Designing a nanobody against a bacterial RadC-like JAB domain-containing protein

The nanobody covers a mostly helical surface on its target, a bacterial RadC-like JAB domain-containing protein. One helix presents hydrophobic side chains alongside acidic ones, and a short loop leads into it beside a neighbouring helix. All structures and outcomes here are computed rather than measured, with each effect drawn from a comparison of modelled interfaces.

Target sequence: MPSLLGWRNDKIVRLDKFHPNLLNEATRIMNQSWETLVVFAPNFEIWNTKEGTKDEIHLSVKERHQLRDQYILHNHPIPGPFSPKDISICVTYGIARAYLIEPNGMLSVMERPTKGWPQQLMFLSEELLTDLYMLAMSGDLEGYDLQLERIAYEFKIEYWKVKIQ

Starting nanobody: QVQLQESGGGSVQAGGSLRLSCVASGSIFGVFVMDWYRQAPGKQRELVAGISRKGKTYYGDFVKGRFTISRDNAKNTVYLQMDSLKPEDTAVYYCAAVKVIPYLSIDIYWGHGTQVTVSS

Folding the sequences together gives this model.
Amino acid sequence: MPSLLGWRNDKIVRLDKFHPNLLNEATRIMNQSWETLVVFAPNFEIWNTKEGTKDEIHLSVKERHQLRDQYILHNHPIPGPFSPKDISICVTYGIARAYLIEPNGMLSVMERPTKGWPQQLMFLSEELLTDLYMLAMSGDLEGYDLQLERIAYEFKIEYWKVKIQ
Amino acid sequence: QVQLQESGGGSVQAGGSLRLSCVASGSIFGVFVMDWYRQAPGKQRELVAGISRKGKTYYGDFVKGRFTISRDNAKNTVYLQMDSLKPEDTAVYYCAAVKVIPYLSIDIYWGHGTQVTVSS
């Protein structure tokens, strides 16, 4: 079994394997003090970009439903891994792949399984949700991310990280 | 619906100790994660400590082993033991009861707060 901790290495091995549109957009928004959402078709053509506030992005109901089968990229102006809300949006709207860029150049990726997002992600145990909430509120982002890695392993979700700087 | 009442605040000199208590009424205490937050003038409210239903504890980085959270489910009470107090610990301390709800969400119920003042 591969170690889930290996995905947290800062080694950048295959930048030439990323589509230029993804890398250009991640670099562009990485250090913004506000959130930006970039929506890609699976071929990485950009077809929507939404600017938000420091902690939220507004999408209409129609815009949310257009996210099905698409790839998204957003940034966190304050460093932190995918939130429970980020996960909820992926499951609810059937996003095929989510990218998150942090100011330190860490690009996180969460990919929809071939069988689709497991609906059990919307009903994680109370103990696990409490742990995630408390780790975030206490500022233990490493512990938080280890829980995300555990969730991804248990639900067979592709979750990996790469430093693009 | 839960109601929370803090007590035990007050003034103390640097290096001293205080013990805060928070008594809950109106709901089943054991279903909540219980937290202590603090807010100093001009600053954002920040987590001091939390304790899960099963007793797992969490602390903000600034605590550095000086504070201890505990709970007594029979008395519907959560405690915060604060040792080695510093002037920067001066703040209003709030008890909070946290309930996880469906769809990755939470509800938070706040107490009224109790003042802690640490003088040099």

In the starting model, binder V33, D35, Y37, L47, Y58, V98, V100 and I106 lie along the target helix running from E126 to S138. Binder R53 and K56 form salt bridges with target E126 and D131, respectively. From the binder's CDR3 loop, Y103 and L104 reach the region around target M122 to L124. Each round edits the template, meaning the best design so far.

Round 1. Gain, loss or no change from R53H with V100Y?

Prediction: A large loss. In the template, binder R53 in CDR2 pairs with target E126, while V100 in CDR3 rests against target E126 and L129. The variant cannot be placed reliably, so its contacts are unknown. Histidine is shorter than arginine and mostly neutral, which may cost the salt bridge, but either edit could be responsible.

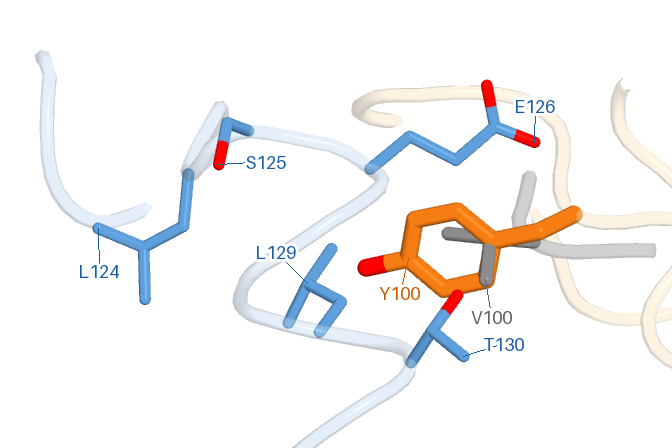
V100Y is overlaid on the template's pose near target E126, L129 and T130, with the old side chain gray, the new one orange and the target's residues blue. Only one of the repeated predictions is pictured each time, with dashes for its possible hydrogen bonds; the description keeps to bonds found in a majority of the models.

Round 2. Are G50S and L104M tolerated without loss of affinity?

Prediction: No, much of the modelled affinity is lost. Binder G50 in CDR2 only grazes target M134, whereas L104 nestles among target P84, S88, M122, L124 and L129. Serine adds a side chain where there was none, and methionine trades a branched shape for a longer, flexible one. No dependable structure emerges to show which matters.

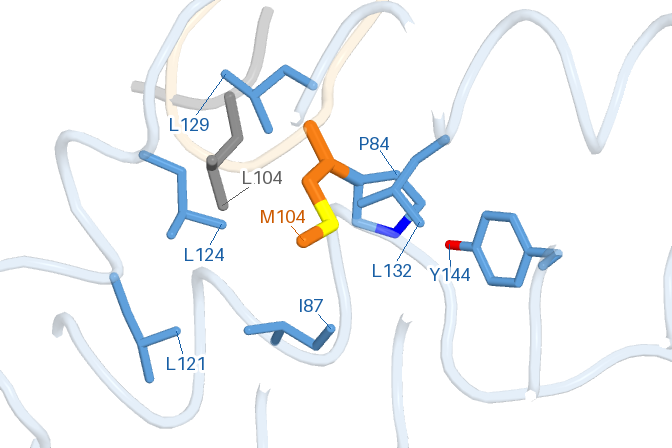
L104M is shown among target P84, L121, L124 and L129.

Round 3. Would D35Y with V98L tighten or loosen the grip on the target?

Prediction: Loosen it, by a lot. Binder D35 in CDR1 touches target M134, and V98 in CDR3 touches the adjacent Y133. Both replacements are larger, so crowding against the helix is plausible, although the variant's position is too uncertain to confirm it.

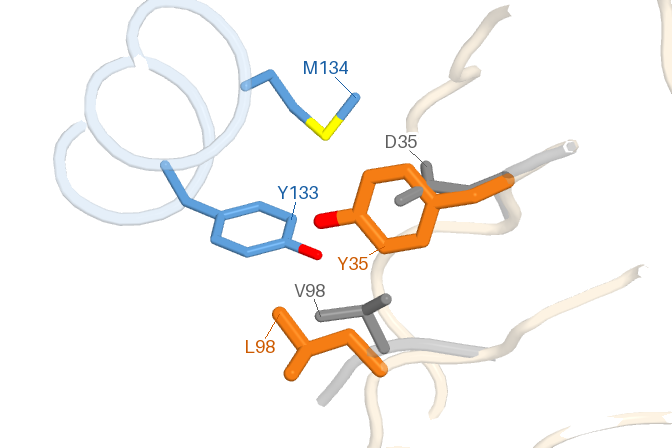
D35Y and V98L are overlaid on the template's pose beside target Y133 and M134.

Round 4. Does D35Y with I108F weaken the interaction between binder and target?

Prediction: Yes, it weakens it greatly. Aromatic rings replace binder D35, next to target M134, and CDR3 residue I108, which only brushes target Y133. Again no clear binding arrangement appears. D35Y is common to this loss and the previous one, which makes it a suspect without isolating it.

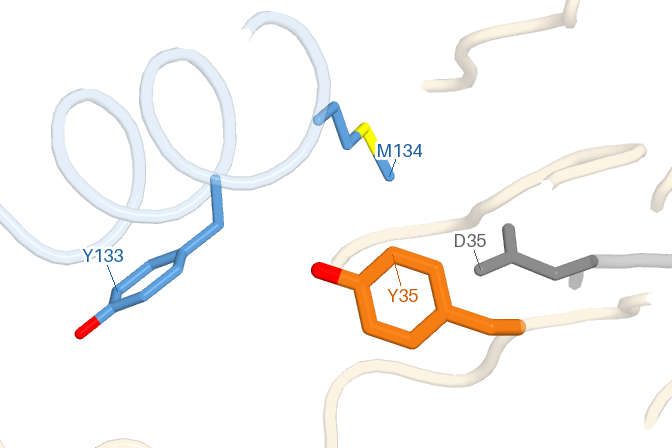
D35Y is shown beside target Y133 and M134.

Round 5. Suppose your budget covers only variants that improve binding. Does G50R with K54R qualify?

Prediction: It doesn't; computed binding drops sharply. Both CDR2 residues make only glancing contact in the template, G50 with target M134 and K54 with target E127. The new contacts cannot be read with confidence. K54R preserves the charge, so the jump from glycine to bulky arginine seems the likelier problem.

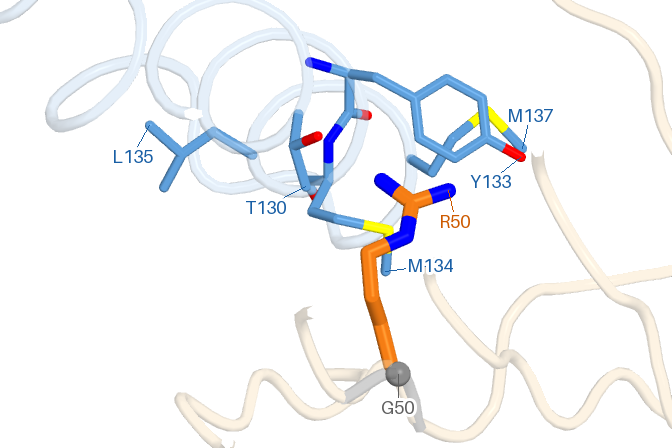
G50R is overlaid on the template's pose near target T130, Y133, M134 and M137.

Round 6. Gain, loss or no change from V100R alone?

Prediction: A large loss. Binder V100 offers a compact hydrophobic surface to target E126 and L129. Arginine might seem a natural partner for the glutamate, yet the variant finds no convincing placement. In this template, a nearby opposite charge is not enough.

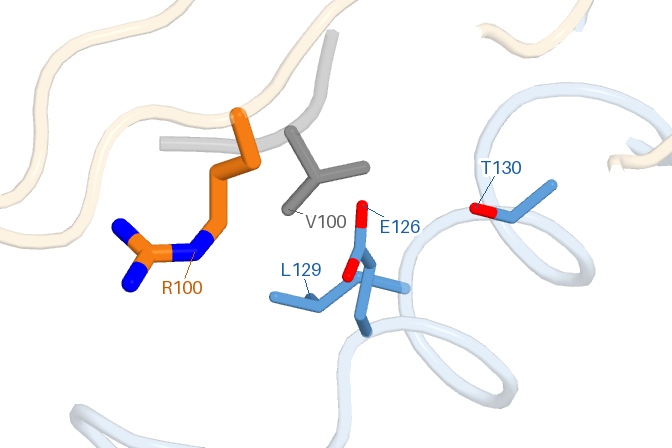
V100R is overlaid on the template's pose beside target E126, L129 and T130.

Round 7. Is L104N tolerated without loss of affinity?

Prediction: Yes, and modelled affinity even improves. Binder N104 keeps the leucine's contacts with target P84, S88, M122, L124 and L129, and adds hydrogen bonds to the backbone of target P84, L121 and L124. Asparagine is close to leucine in shape, but its amide can donate and accept hydrogen bonds. It appears to satisfy backbone groups in a pocket that looks largely hydrophobic from its side chains. L104N joins the template.

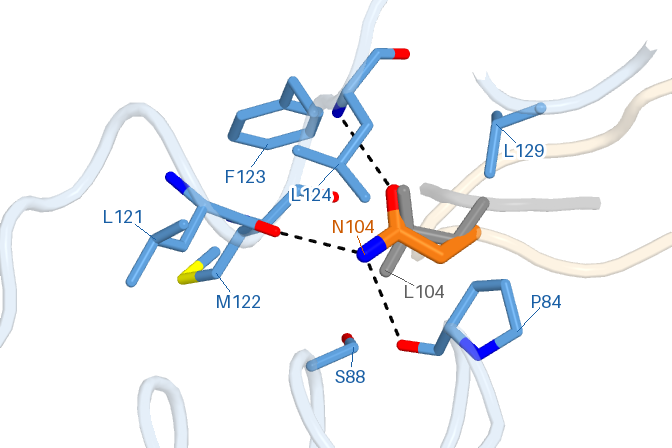
L104N is shown among target P84, S88, L121, M122 and L124.

Round 8. Would R53T with N104Y tighten or loosen the grip?

Prediction: Loosen it severely. Threonine cannot reproduce the salt bridge from binder R53 to target E126, and tyrosine is probably too large to mimic N104 against the target backbone. The variant has no trustworthy fit, and the two effects cannot be separated.

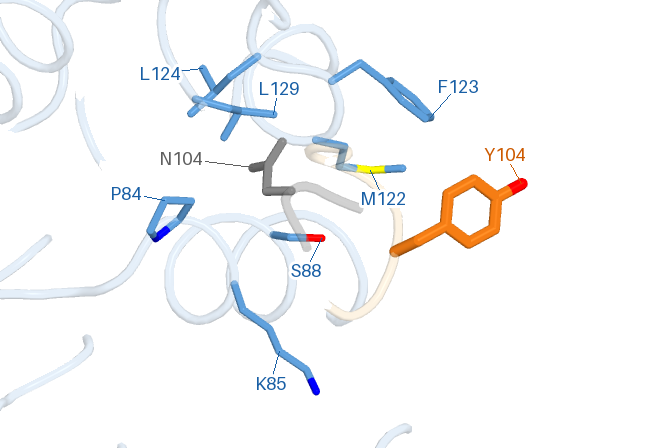
N104Y is overlaid on the template's pose near target P84, S88, M122 and L124.

Round 9. Does V100R with Y103F weaken the interaction?

Prediction: No, the interaction tightens. Where valine met target E126 and L129, binder R100 lies along target F123 and L129 and hydrogen bonds to the backbone of L124. Binder residue 103, now without its hydroxyl, moves from target M122 and F123 to S88, I89, T92 and Y93 on the neighbouring helix. Binder F32 also settles against target E126, L129 and T130. In exchange, binder D35 and L47 lose touch with target M134, and binder Y37 loses its hydrogen bond to target Y133.

V100R alone fares badly in round 6, so its fit presumably depends on F103, N104 or both. The template takes on both edits.

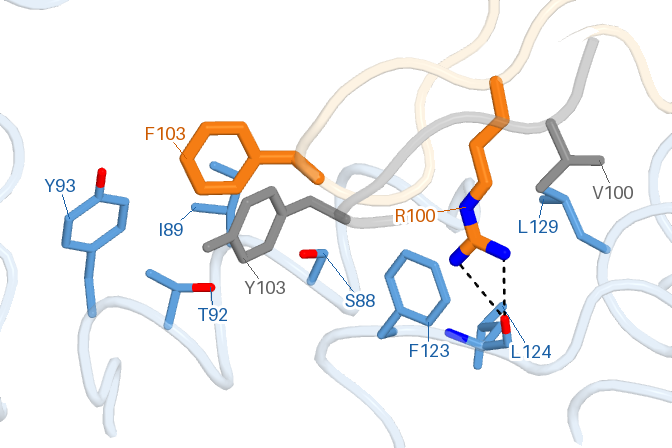
Y103F and V100R are shown with target S88, I89, T92, Y93, F123, L124 and L129.

Round 10. If only improved binding earns a place in the budget, does Y58R with I108T qualify?

Prediction: It doesn't; expected binding falls steeply. In the template, binder Y58 in CDR2 leans on target M134, and I108 skims target Y133. One edit adds charge and the other shrinks a hydrophobic side chain into a polar one. With no reliable model of the complex, this round cannot say which does the damage.

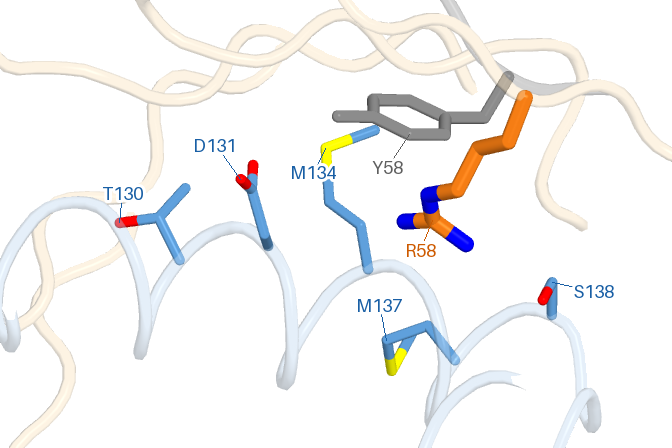
Y58R is shown near target D131, M134, M137 and S138.

Round 11. Gain, loss or no change from Y58K with N104T?

Prediction: A large loss. The nanobody shifts, and binder K58 touches target S138 where tyrosine touched M134. Binder T104 still meets target P84 and L124 and makes a backbone-to-backbone hydrogen bond with M122, but the asparagine's side-chain bonds are gone. Binder F103 also leaves target S88, I89 and T92. Threonine may be too short to anchor CDR3, though Y58K could contribute.

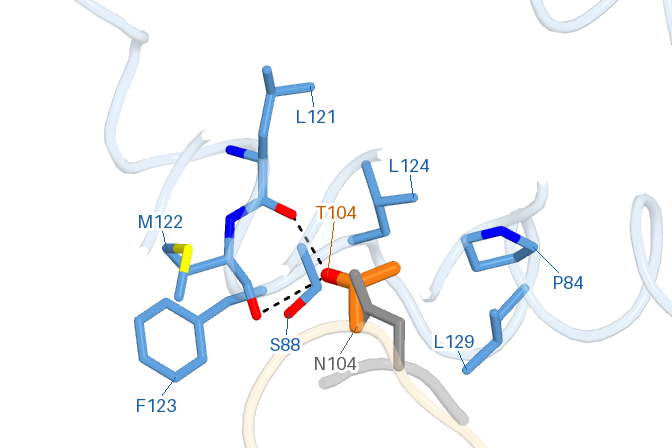
N104T is shown among target P84, S88, M122 and L124.

Round 12. Is I108T alone tolerated without loss of affinity?

Prediction: No, computed affinity falls a long way. Binder I108 hardly reaches target Y133, and the variant cannot be positioned with confidence, so contacts do not explain the result. Perhaps isoleucine supports the shape of CDR3. This edit alone could account for the loss in round 10.

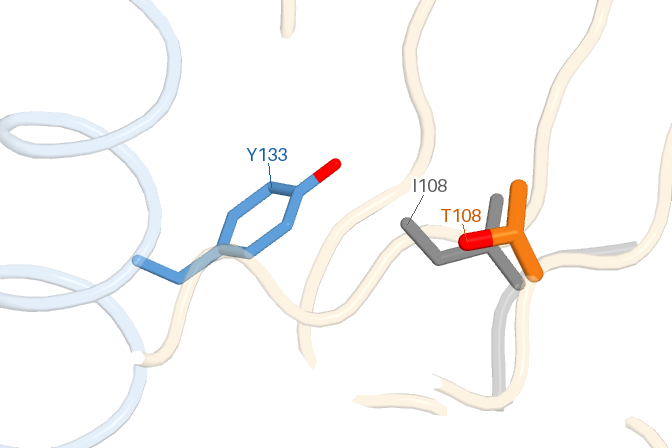
I108T is overlaid on the template's pose beside target Y133.

Round 13. Would Y58R with D107E tighten or loosen the grip?

Prediction: Tighten it. Binder R58 keeps the tyrosine's contact with target M134 and adds a hydrogen bond to that residue's backbone, while binder V33 gains contact with M134 too. Arginine's long stem can pack while its tip donates hydrogen bonds. CDR3 position 107 has no persistent target contact before or after, so Y58R is the more visible explanation, although its share is not isolated. Both edits enter the template.

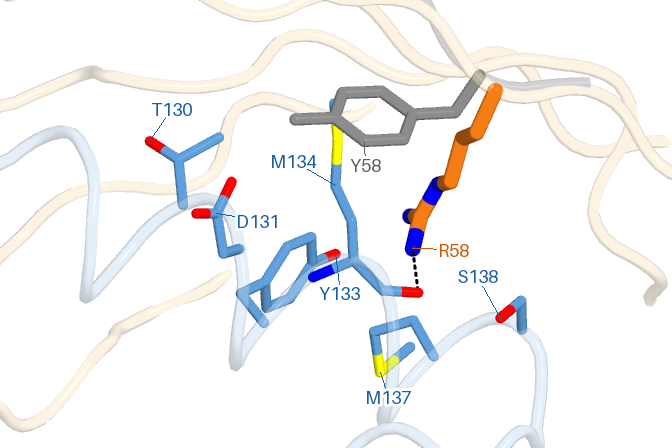
Y58R is shown with target D131, Y133, M134 and M137.

Round 14. Does I51E with S105K weaken the interaction?

Prediction: Yes, drastically. Binder I51 in CDR2 has only marginal contact with target M134, as does S105 in CDR3 with target K85, and the variant yields no credible complex. Glutamate may disturb a position that usually faces the nanobody's core, or the new lysine may repel target K85.

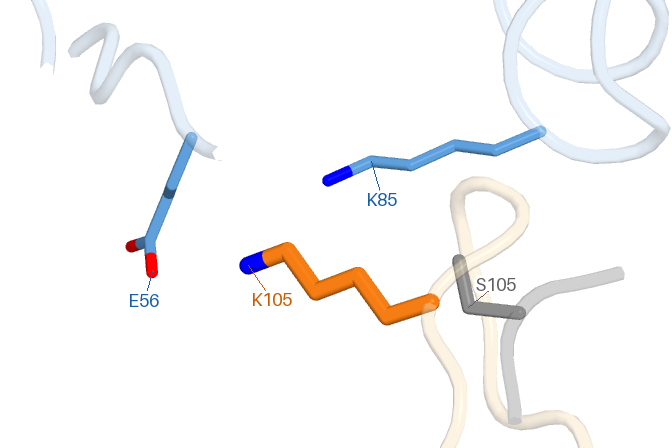
S105K is overlaid on the template's pose near target E56 and K85.

Round 15. With a budget only for better binding, does F32E with R100Y qualify?

Prediction: It doesn't; modelled binding goes down. Binder F32 in CDR1 covers target E126, L129 and T130, whereas E32 brings a negative charge close to E126. Binder Y100 takes over that patch and hydrogen bonds to target T130, but gives up arginine's contacts with target F123 and L124. Binder N104 gains contact with target L129, while binder V33, R53 and F103 lose their packing against target M134, E126 and I89, respectively. Charge repulsion and the lost loop contacts may both contribute.

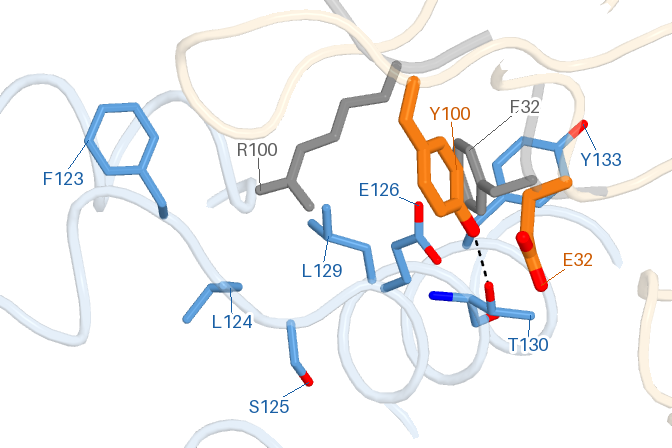
R100Y and F32E are shown with target F123, L124, E126, L129 and T130.

The best design overall is the template from round 13, carrying Y58R, V100R, Y103F, L104N and D107E. It is predicted to bind far better than the starting nanobody, and its interface is modelled with confidence.

Final nanobody: QVQLQESGGGSVQAGGSLRLSCVASGSIFGVFVMDWYRQAPGKQRELVAGISRKGKTRYGDFVKGRFTISRDNAKNTVYLQMDSLKPEDTAVYYCAAVKRIPFNSIEIYWGHGTQVTVSS

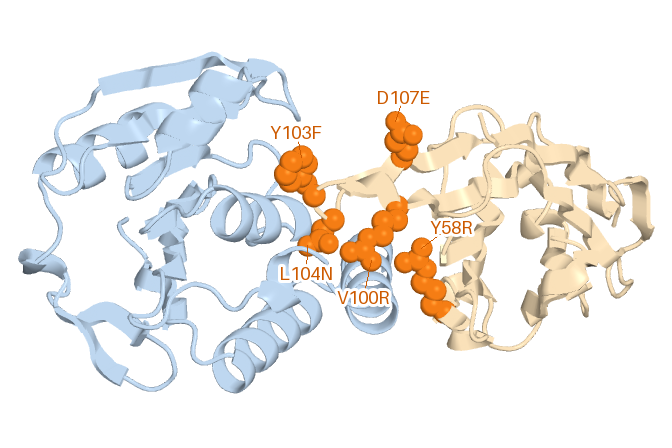
The whole final complex is shown with the target pale blue, the binder pale orange and the side chains that differ from the start as orange spheres.

The predictions favor a binder that combines packing with hydrogen bonds to this target's backbone. The clearest case is asparagine at binder position 104, which reaches the backbone of target P84, L121 and L124. With it in place, they favor arginine at 100 along the target loop together with phenylalanine at 103 against target S88, I89, T92 and Y93.

Along the main target helix, the favored design lays aromatic F32 over target E126, L129 and T130, and surrounds target Y133 with aliphatic V33, V98 and I106 and a hydrogen bond from D35. Positively charged binder R53 and K56 pair with target E126 and D131, while R58, introduced alongside E107, bonds to the backbone of target M134.

The predictions also favor keeping isoleucine over threonine at binder position 108, and disfavor arginine at 100 without its accompanying CDR3 edits. Less certainly, because these edits come in pairs, they argue against extra bulk at binder positions 35 and 50, acidic side chains at 32 and 51, and giving up R53 or N104.